Mutating an antibody Fv against a Spirulina subsalsa response regulator

The target is a response regulator from Spirulina subsalsa, possibly a single domain of it: MSQVLIIDQSPSFRQKLASLLQSCNCSVVEAEDGLEAQVKFAEHLPDLVITDTIVPSLNGYQFCTWLRNHPHWNQVPVVFCSNRNTEFDRMWGLKKGANAYVVKSAMSQELPPILAILLRSGMQVKQVA

The starting Fv, numbered sequentially along each chain, is: VH: EVQLQQSGAELVRPGASVKLSCKASGYTLTSHAIHWVKQTPVHGLEWIGAINPSSGRIVYNQKFKGKATLTADISSTTAYMELRSLTSEDSAVYFCISHSPSGSKDYWGQGTTLTVSS VL: DIVMTQSPSSLAVSAGEKVTLSCKSSQSHLPDNFGNLAVAWYQQKPGLSPTLLIYWNSKRASGVPDRFTGSGSGTDFTLTITSVQAEDLAVYYCKQYGPPHTFGGGTKLEIK

Backbone model:
């Protein structure tokens, strides 16, 4: 069973996302801001991160950069899950090193296949669902 | 309930290696990271590193890189720490730790006493 | 590495008294200069493994009595015990969350 760190300031959204991930046989660690996310990442060493682009303290882009600059964690899969849906937002997320970008309104359809690909050992896919 | 069961006390000679174990028990302990901590009377508690048994993902305290090697066996739900080139400075109690997902609870093993004596 | 300095190194108090233990960090940010430092507090009774008291500066761990209160930010963190009881005889450690996680040297609390 894979463990996923989810980062989003909305309690109701985290609950919805956690339920979806549990249906995909994932255990979930939650953070409501980027500082909590850094601490929980170091404590739990999750297999994948799903983050909103805008969260308090350390936004999702900065968190992704922090992972990519880390000597041991630079290969951890990162998926952005955001309400922002412009082509620029998607391209910027992927440029920061994220493996996928998913719009929250489409997550039920798009996340499961992305998780199946990214949680396979040694594989990275840089694309939006 | 989650429990971490550590291997028994060790008495070893300088220059040898030792492999300590930490078995997780309790139903459905998933791929939670296992942390290792060293305790001495003089220096207190020191963090050694952690391993995620599922992915094999590891992080070390730089002070212990080269001294400690962390491994895990998912099928037996057991984490291991090998300490090599032992000196009297390695004599300590060693704990393994697992954290609950919320962070509100820790599970600590009972500790393993290592004595390095010539 | 972030140095965590605890004070006092030891103290003895009468049951029912209020105690404040100090933990000071060498910097206000986590390693790699991201985010603010956060601490946990642990209690270790004689002959036992440490147990978590406080996480995230101020949140009480499961089952921890209300008399234990964590507070602080920046570089200054405190653990307060508002009415010390006989069973509180222990060494108390603070820990900062960033890797490498670092512990303070501990404060030994004795009950007169």

Every structure and every change in binding here is a computational prediction, unconfirmed by measurement.

Candidate 1. We begin with heavy p.Asn52Phe and p.Val59Ala, plus light p.Phe34Leu. Asn52 hydrogen-bonds to target Asp47 and the Leu45 backbone, Val59 rests on that leucine, and Phe34 meets target Leu58 and Trp66. The candidate ranks far worse, so the starting design remains our reference. No reliable complex emerges to inspect, though phenylalanine cannot supply asparagine's hydrogen bonds.

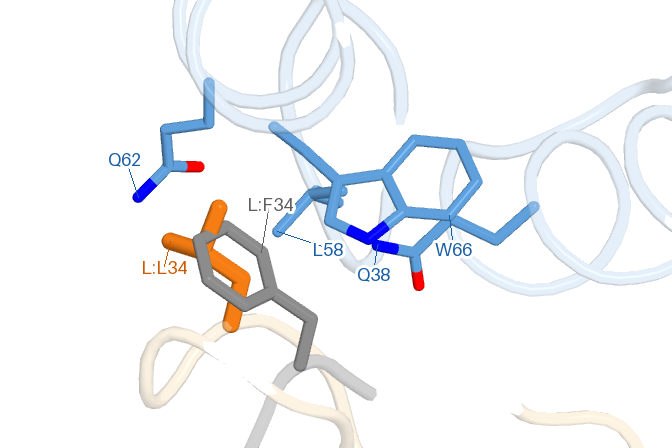
Light p.Phe34Leu beside target Leu58 and Trp66, with the old side chain gray, the new one orange and target residues blue. Each close-up shows one of several predicted models, with close polar atoms joined by dashes; the text goes by what most predictions agree on, which may be fewer bonds.

Candidate 2. Next come light p.Gly35Ala, p.Tyr97Leu and p.Pro99Lys. Gly35 grazes target Leu35 and Gln38, Tyr97 lies against target Val39 and Glu43, and Pro99 against target Ala42 and Trp73. The modelled interaction gets weaker. Ala35 gains on target Leu35 and Leu97 keeps Val39, but Lys99 abandons proline's partners, probably a poor exchange on a nonpolar patch.

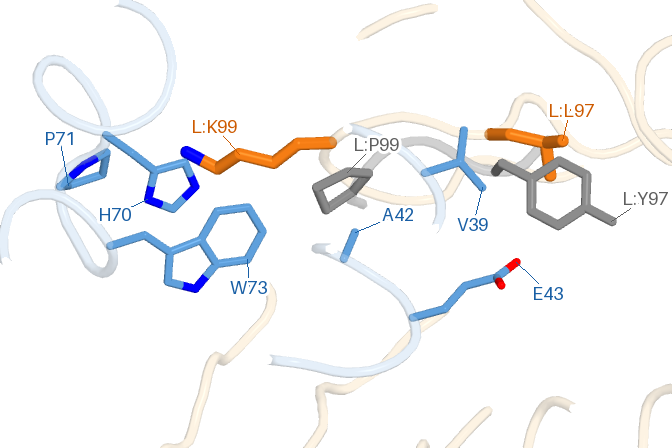
Light p.Tyr97Leu and p.Pro99Lys with target Val39, Ala42, Glu43 and Trp73.

Candidate 3. Light p.Phe34Tyr and p.Tyr97Ala change the rings touching target Leu58 and Trp66, and Val39 and Glu43, respectively. This ranks better and becomes the reference. Both new residues make only faint contact, but the Fv repositions, and light Asn33 now meets target Leu35 and hydrogen-bonds to Gln38. The benefit may be indirect, and we cannot credit either mutation alone.

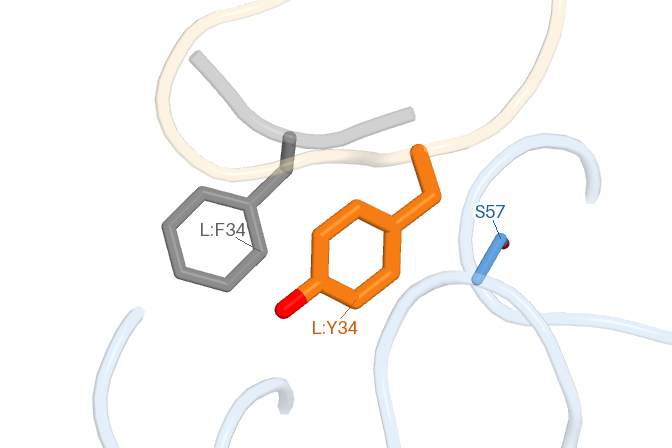
Light p.Phe34Tyr near target Ser57, with the old binder laid onto the new pose.

Candidate 4. Heavy p.Ile51Val and light p.Tyr34Arg replace residues that merely brush target Leu45 and Ser57, respectively. The ranking is about the same, and we keep the reference. Arg34 forms a salt bridge with target Glu32, but light Asp32 approaches the similarly charged target Asp33 and Glu36, and heavy Asn52 loses target Asp47. Gains and costs may cancel.

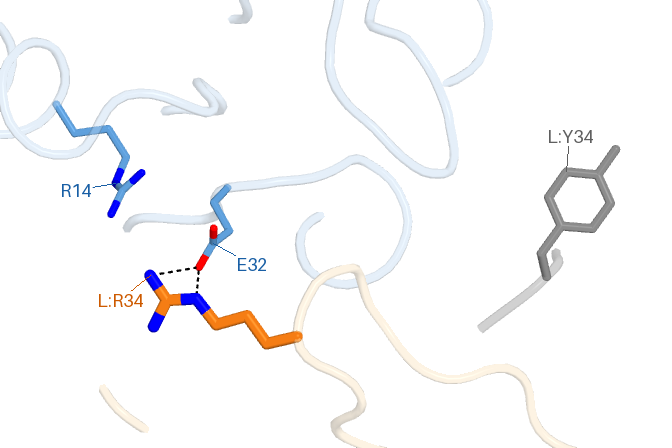
Light p.Tyr34Arg with target Arg14 and Glu32, the old binder overlaid on the new pose.

Candidate 5. Take heavy p.Pro101Gln with light p.Gly35Asn. The proline skims target Val28, Val29, Lys40 and His44, and the glycine skims target Leu35 and Ser57. The pair ranks worse. Gln101 hydrogen-bonds to the target Val28 backbone and Asn35 reaches target Leu35, while heavy Asn52 and Ser55 lose bonds to target Asp47. Proline's rigidity in CDR-H3 may be worth more than added contacts.

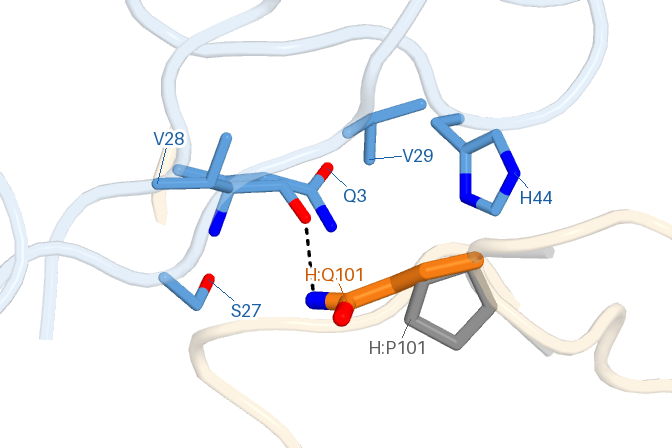
Heavy p.Pro101Gln beside target Val28, Val29 and His44.

Candidate 6. Heavy p.Ser55Tyr alters a residue hydrogen-bonded to target Asp47. With it come light p.Tyr34Gln and p.Asn36Val, at residues just touching target Ser57 and Leu35, respectively. The modelled interaction weakens. Tyr55 leans on target Asp47 and reaches Leu119, but the Fv moves, and heavy Arg57 trades target Trp73 and Val76 for bonds to Asp47. Position 55 may need a small residue.

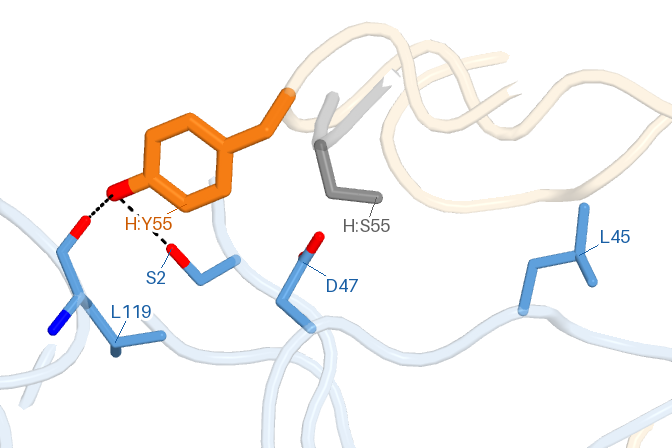
Heavy p.Ser55Tyr with target Leu45, Asp47 and Leu119.

Candidate 7. Heavy p.Asn52Thr and p.Pro101Asp change the asparagine bonded to target Leu45 and Asp47 and the proline near target Lys40 and His44. The result ranks far worse. Thr52 bonds to the target His44 backbone instead, Asp101 gains nothing, and the complex rearranges. Threonine probably cannot reproduce the reach of asparagine's amide.

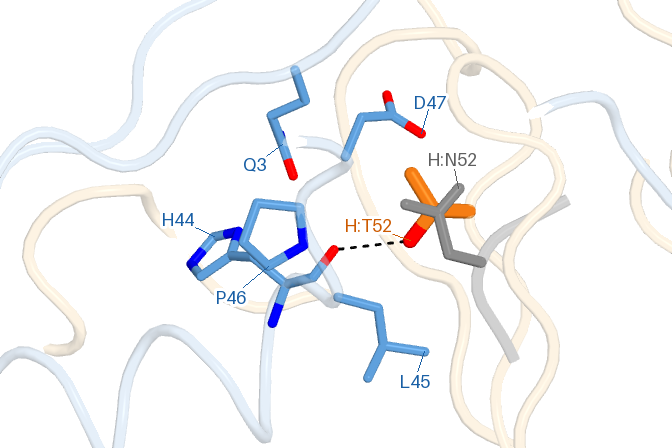
Heavy p.Asn52Thr beside target His44, Leu45 and Asp47.

Candidate 8. Now we have heavy p.Pro101Ser and p.Ser102Asn, both at residues loosely touching target Lys40, and light p.Gly35Gln, near target Leu35 and Ser57. The modelled interaction gets much weaker. Gln35 settles against target Leu35, while light Asn33 loses that leucine and Gln38. The heavy substitutions keep the same faint contacts, so any cost there may lie in loop shape.

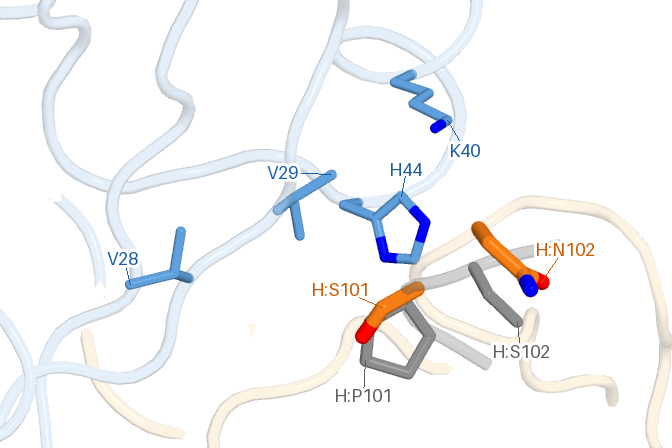
Heavy p.Pro101Ser and p.Ser102Asn with target Val28, Val29, Lys40 and His44.

Candidate 9. Consider heavy p.His35Asn and p.Arg57Phe. His35 lies against target Glu43 and bonds to its backbone; Arg57 bonds to the target Pro46 backbone and covers Trp73 and Val76. This ranks far worse. Asn35 keeps the bond without the packing, and Phe57 retains only target Val76. Both original residues likely matter because they combine polar and surface contact.

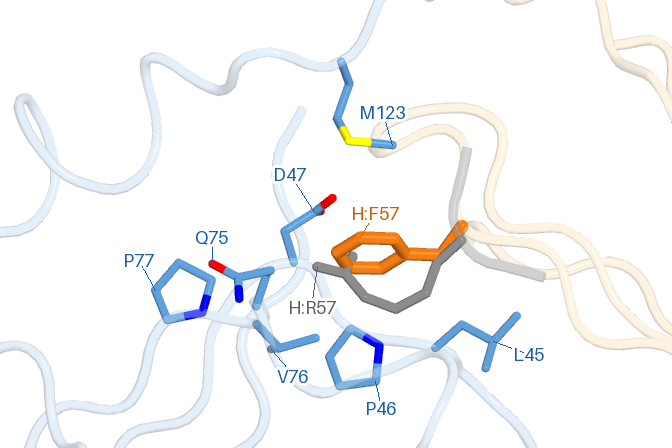
Heavy p.Arg57Phe with target Pro46, Asp47 and Val76.

Candidate 10. Here are heavy p.Ile34Met, p.Ile58Thr and p.Pro101Leu. Ile34 has no persistent partner, Ile58 grazes target His72 and Trp73, and Pro101 sits loosely by target Val28 and His44. The candidate ranks worse. None of the replacements makes firm contact, and heavy Ser55 loses a bond to target Asp47. The contacts offer no clear explanation.

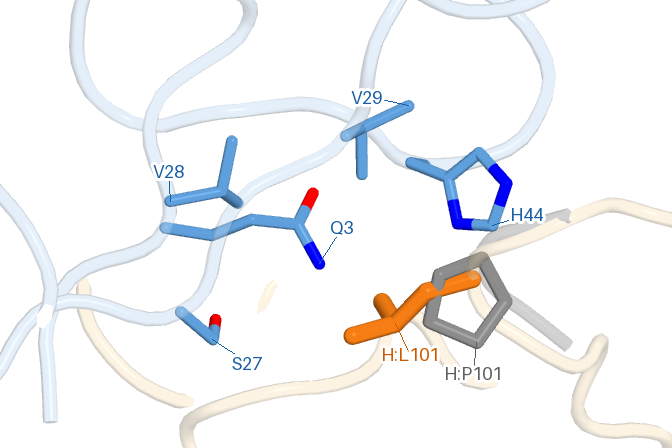
Heavy p.Pro101Leu near target Ser27, Val28, Val29 and His44.

Candidate 11. Heavy p.Ser55Thr joins light p.Asp32Ile and p.Leu37Ile. Ser55 bonds to target Asp47, Asp32 brushes target Ser57 and Leu58, and Leu37 has no regular contact. We get a weaker modelled interaction. Thr55 presses on target Pro46 and Asp47 without hydrogen bonds, and Ile32 finds target Asn69. The Fv moves and heavy Arg57 again leaves target Trp73 and Val76, suggesting that even an extra methyl at 55 may be awkward.

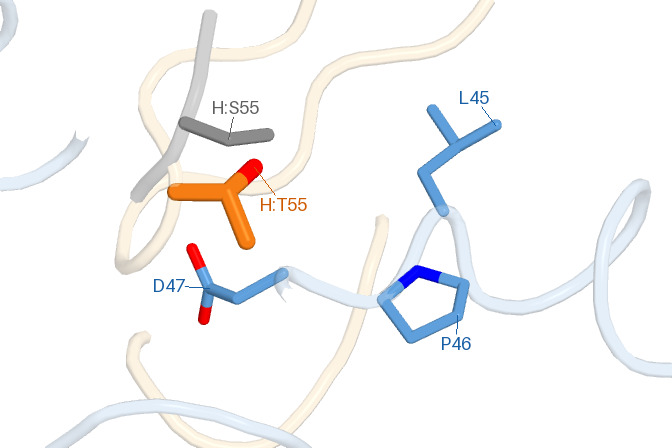
Heavy p.Ser55Thr with target Leu45, Pro46 and Asp47.

Candidate 12. Heavy p.His99Tyr changes a ring resting on target Glu43, while light p.Gly35Glu and p.Asn36Arg change residues in slight contact with target Leu35. The modelled interaction gets stronger, and this becomes the reference. Tyr99 keeps target Glu43, Glu35 meets target Ser57, and Arg36 lies against target Leu35. Heavy Asn52 and Ser55 lose bonds to target Asp47, but heavy Asn52 and Ser100 gain bonds to target His44, and heavy Arg57 to the Asp47 backbone. Fuller CDR-L1 packing and this new network may both contribute.

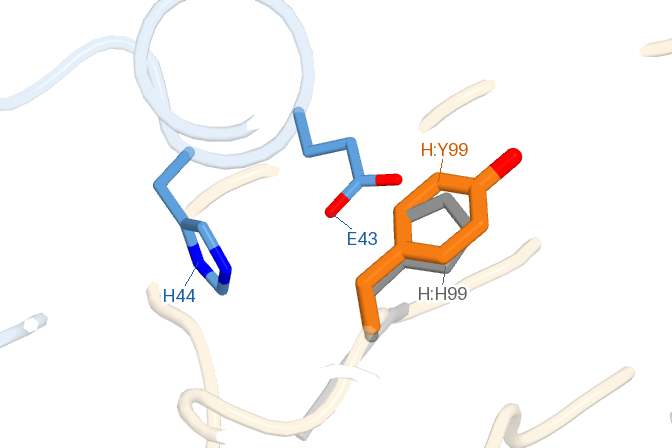
Heavy p.His99Tyr beside target Glu43 and His44.

Candidate 13. We turn to heavy p.Arg57Tyr and light p.Arg36Leu. Arg57 touches target Leu45 and Val76 and bonds to the Pro46 and Asp47 backbone; Arg36 rests on target Leu35. They rank worse. Leu36 keeps that contact, but Tyr57 moves to target His72 and Trp73 as the Fv reorients. As with phenylalanine, a ring seems unable to replace arginine's grip on that backbone.

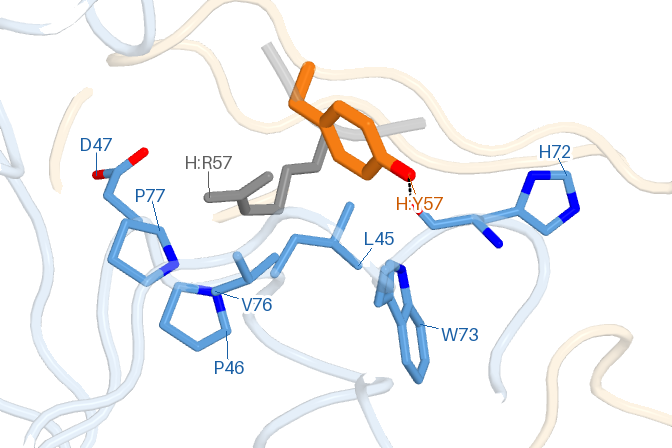
Heavy p.Arg57Tyr with target Pro46, Asp47, His72 and Trp73.

Candidate 14. Heavy p.Asn52Ile replaces the residue bonded to the target His44 and Leu45 backbone, and light p.Glu35Ala the one against target Ser57. The modelled interaction is much weaker. The Fv resettles, with Ala35 meeting target Gln38 and Leu58. Ile52 still touches target Leu45 but loses the hydrogen bonds, which again points to the amide's importance.

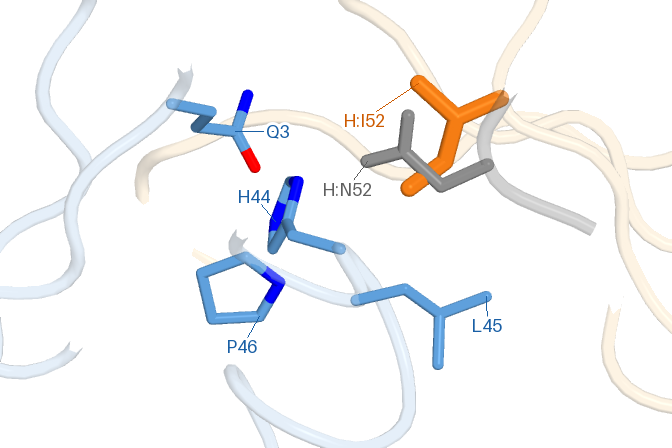
Heavy p.Asn52Ile with target His44, Leu45 and Pro46.

Candidate 15. In heavy p.His35Phe and p.Pro101Phe, the histidine being replaced bonds to the target Glu43 backbone, and the proline's backbone bonds to target Lys40. This ranks far worse. The complex is too uncertain to read, though losing histidine's polar ring and proline's constraint could both hurt.

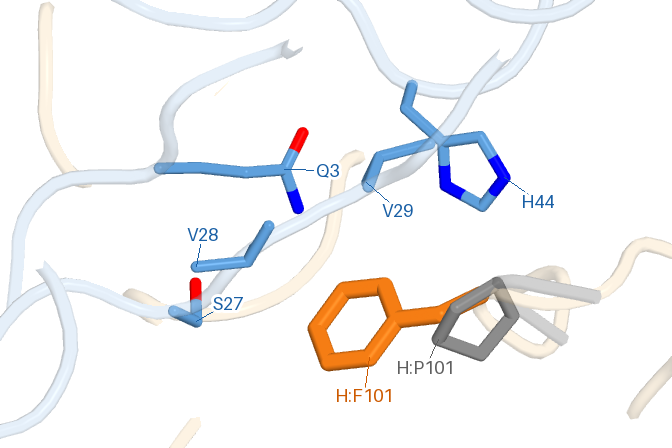
Heavy p.Pro101Phe near target Val28, Val29 and His44.

Candidate 16. Heavy p.Ser31Lys comes with light p.Asp32Trp and p.Trp56Asn. Ser31 grazes target Gln3, Asp32 touches target Trp66, and Trp56 spans target Leu35, Glu36 and Val39. The modelled interaction weakens sharply. Lys31 reaches target Met1 and Trp32 keeps Trp66, but Asn56 has no lasting contact. Removing a broad ring from this helix face is the likeliest cost.

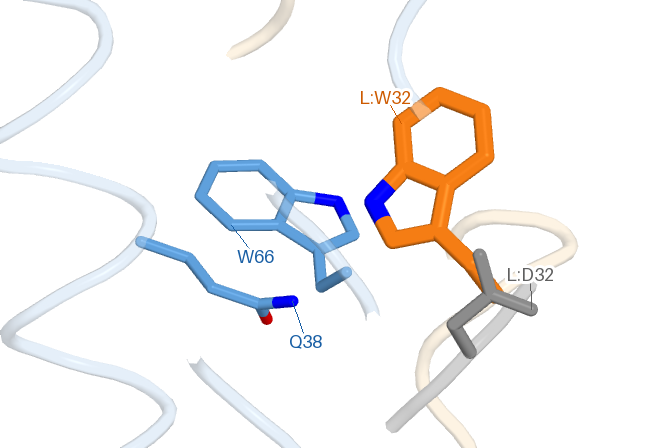
Light p.Asp32Trp beside target Gln38 and Trp66.

Candidate 12 is the best overall. It carries heavy p.His99Tyr and light p.Phe34Tyr, p.Gly35Glu, p.Asn36Arg and p.Tyr97Ala, and ranks far better than the start, with a confidently predicted interface.

Its sequence is: VH: EVQLQQSGAELVRPGASVKLSCKASGYTLTSHAIHWVKQTPVHGLEWIGAINPSSGRIVYNQKFKGKATLTADISSTTAYMELRSLTSEDSAVYFCISYSPSGSKDYWGQGTTLTVSS VL: DIVMTQSPSSLAVSAGEKVTLSCKSSQSHLPDNYERLAVAWYQQKPGLSPTLLIYWNSKRASGVPDRFTGSGSGTDFTLTITSVQAEDLAVYYCKQAGPPHTFGGGTKLEIK

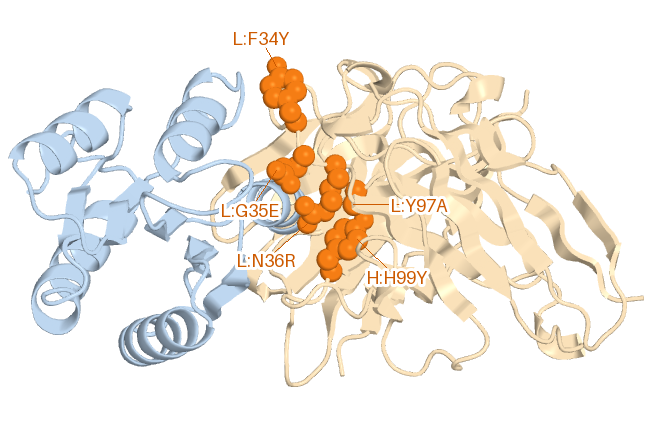
The final complex, target pale blue and binder pale orange, with side chains that differ from the start as orange spheres.

So what does this target want? Mutations always came together, so individual preferences remain inferences. Along target Glu43 to Asp47, the predictions favor hydrogen bonds to the backbone, supplied by heavy His35, Asn52, a small Ser55 and a long Arg57. They also favor heavy Tyr99 against target Glu43 and a rigid heavy Pro101 by target Lys40.

Around that polar stretch, they favor nonpolar cover: light Trp56 over target Leu35 and Val39, light Pro99 against target Ala42, Trp66 and Trp73, and heavy Val59 on target Leu45 and Trp73. In the light chain, Glu35 and Arg36 appear to suit target Ser57 and Leu35, and position 97 can be small.

The predictions argue against replacing heavy Asn52, His35 or Pro101, enlarging heavy Ser55, putting a ring at heavy 57, or making light Trp56 or Pro99 polar. They favor keeping this network intact over adding an isolated salt bridge or hydrogen bond.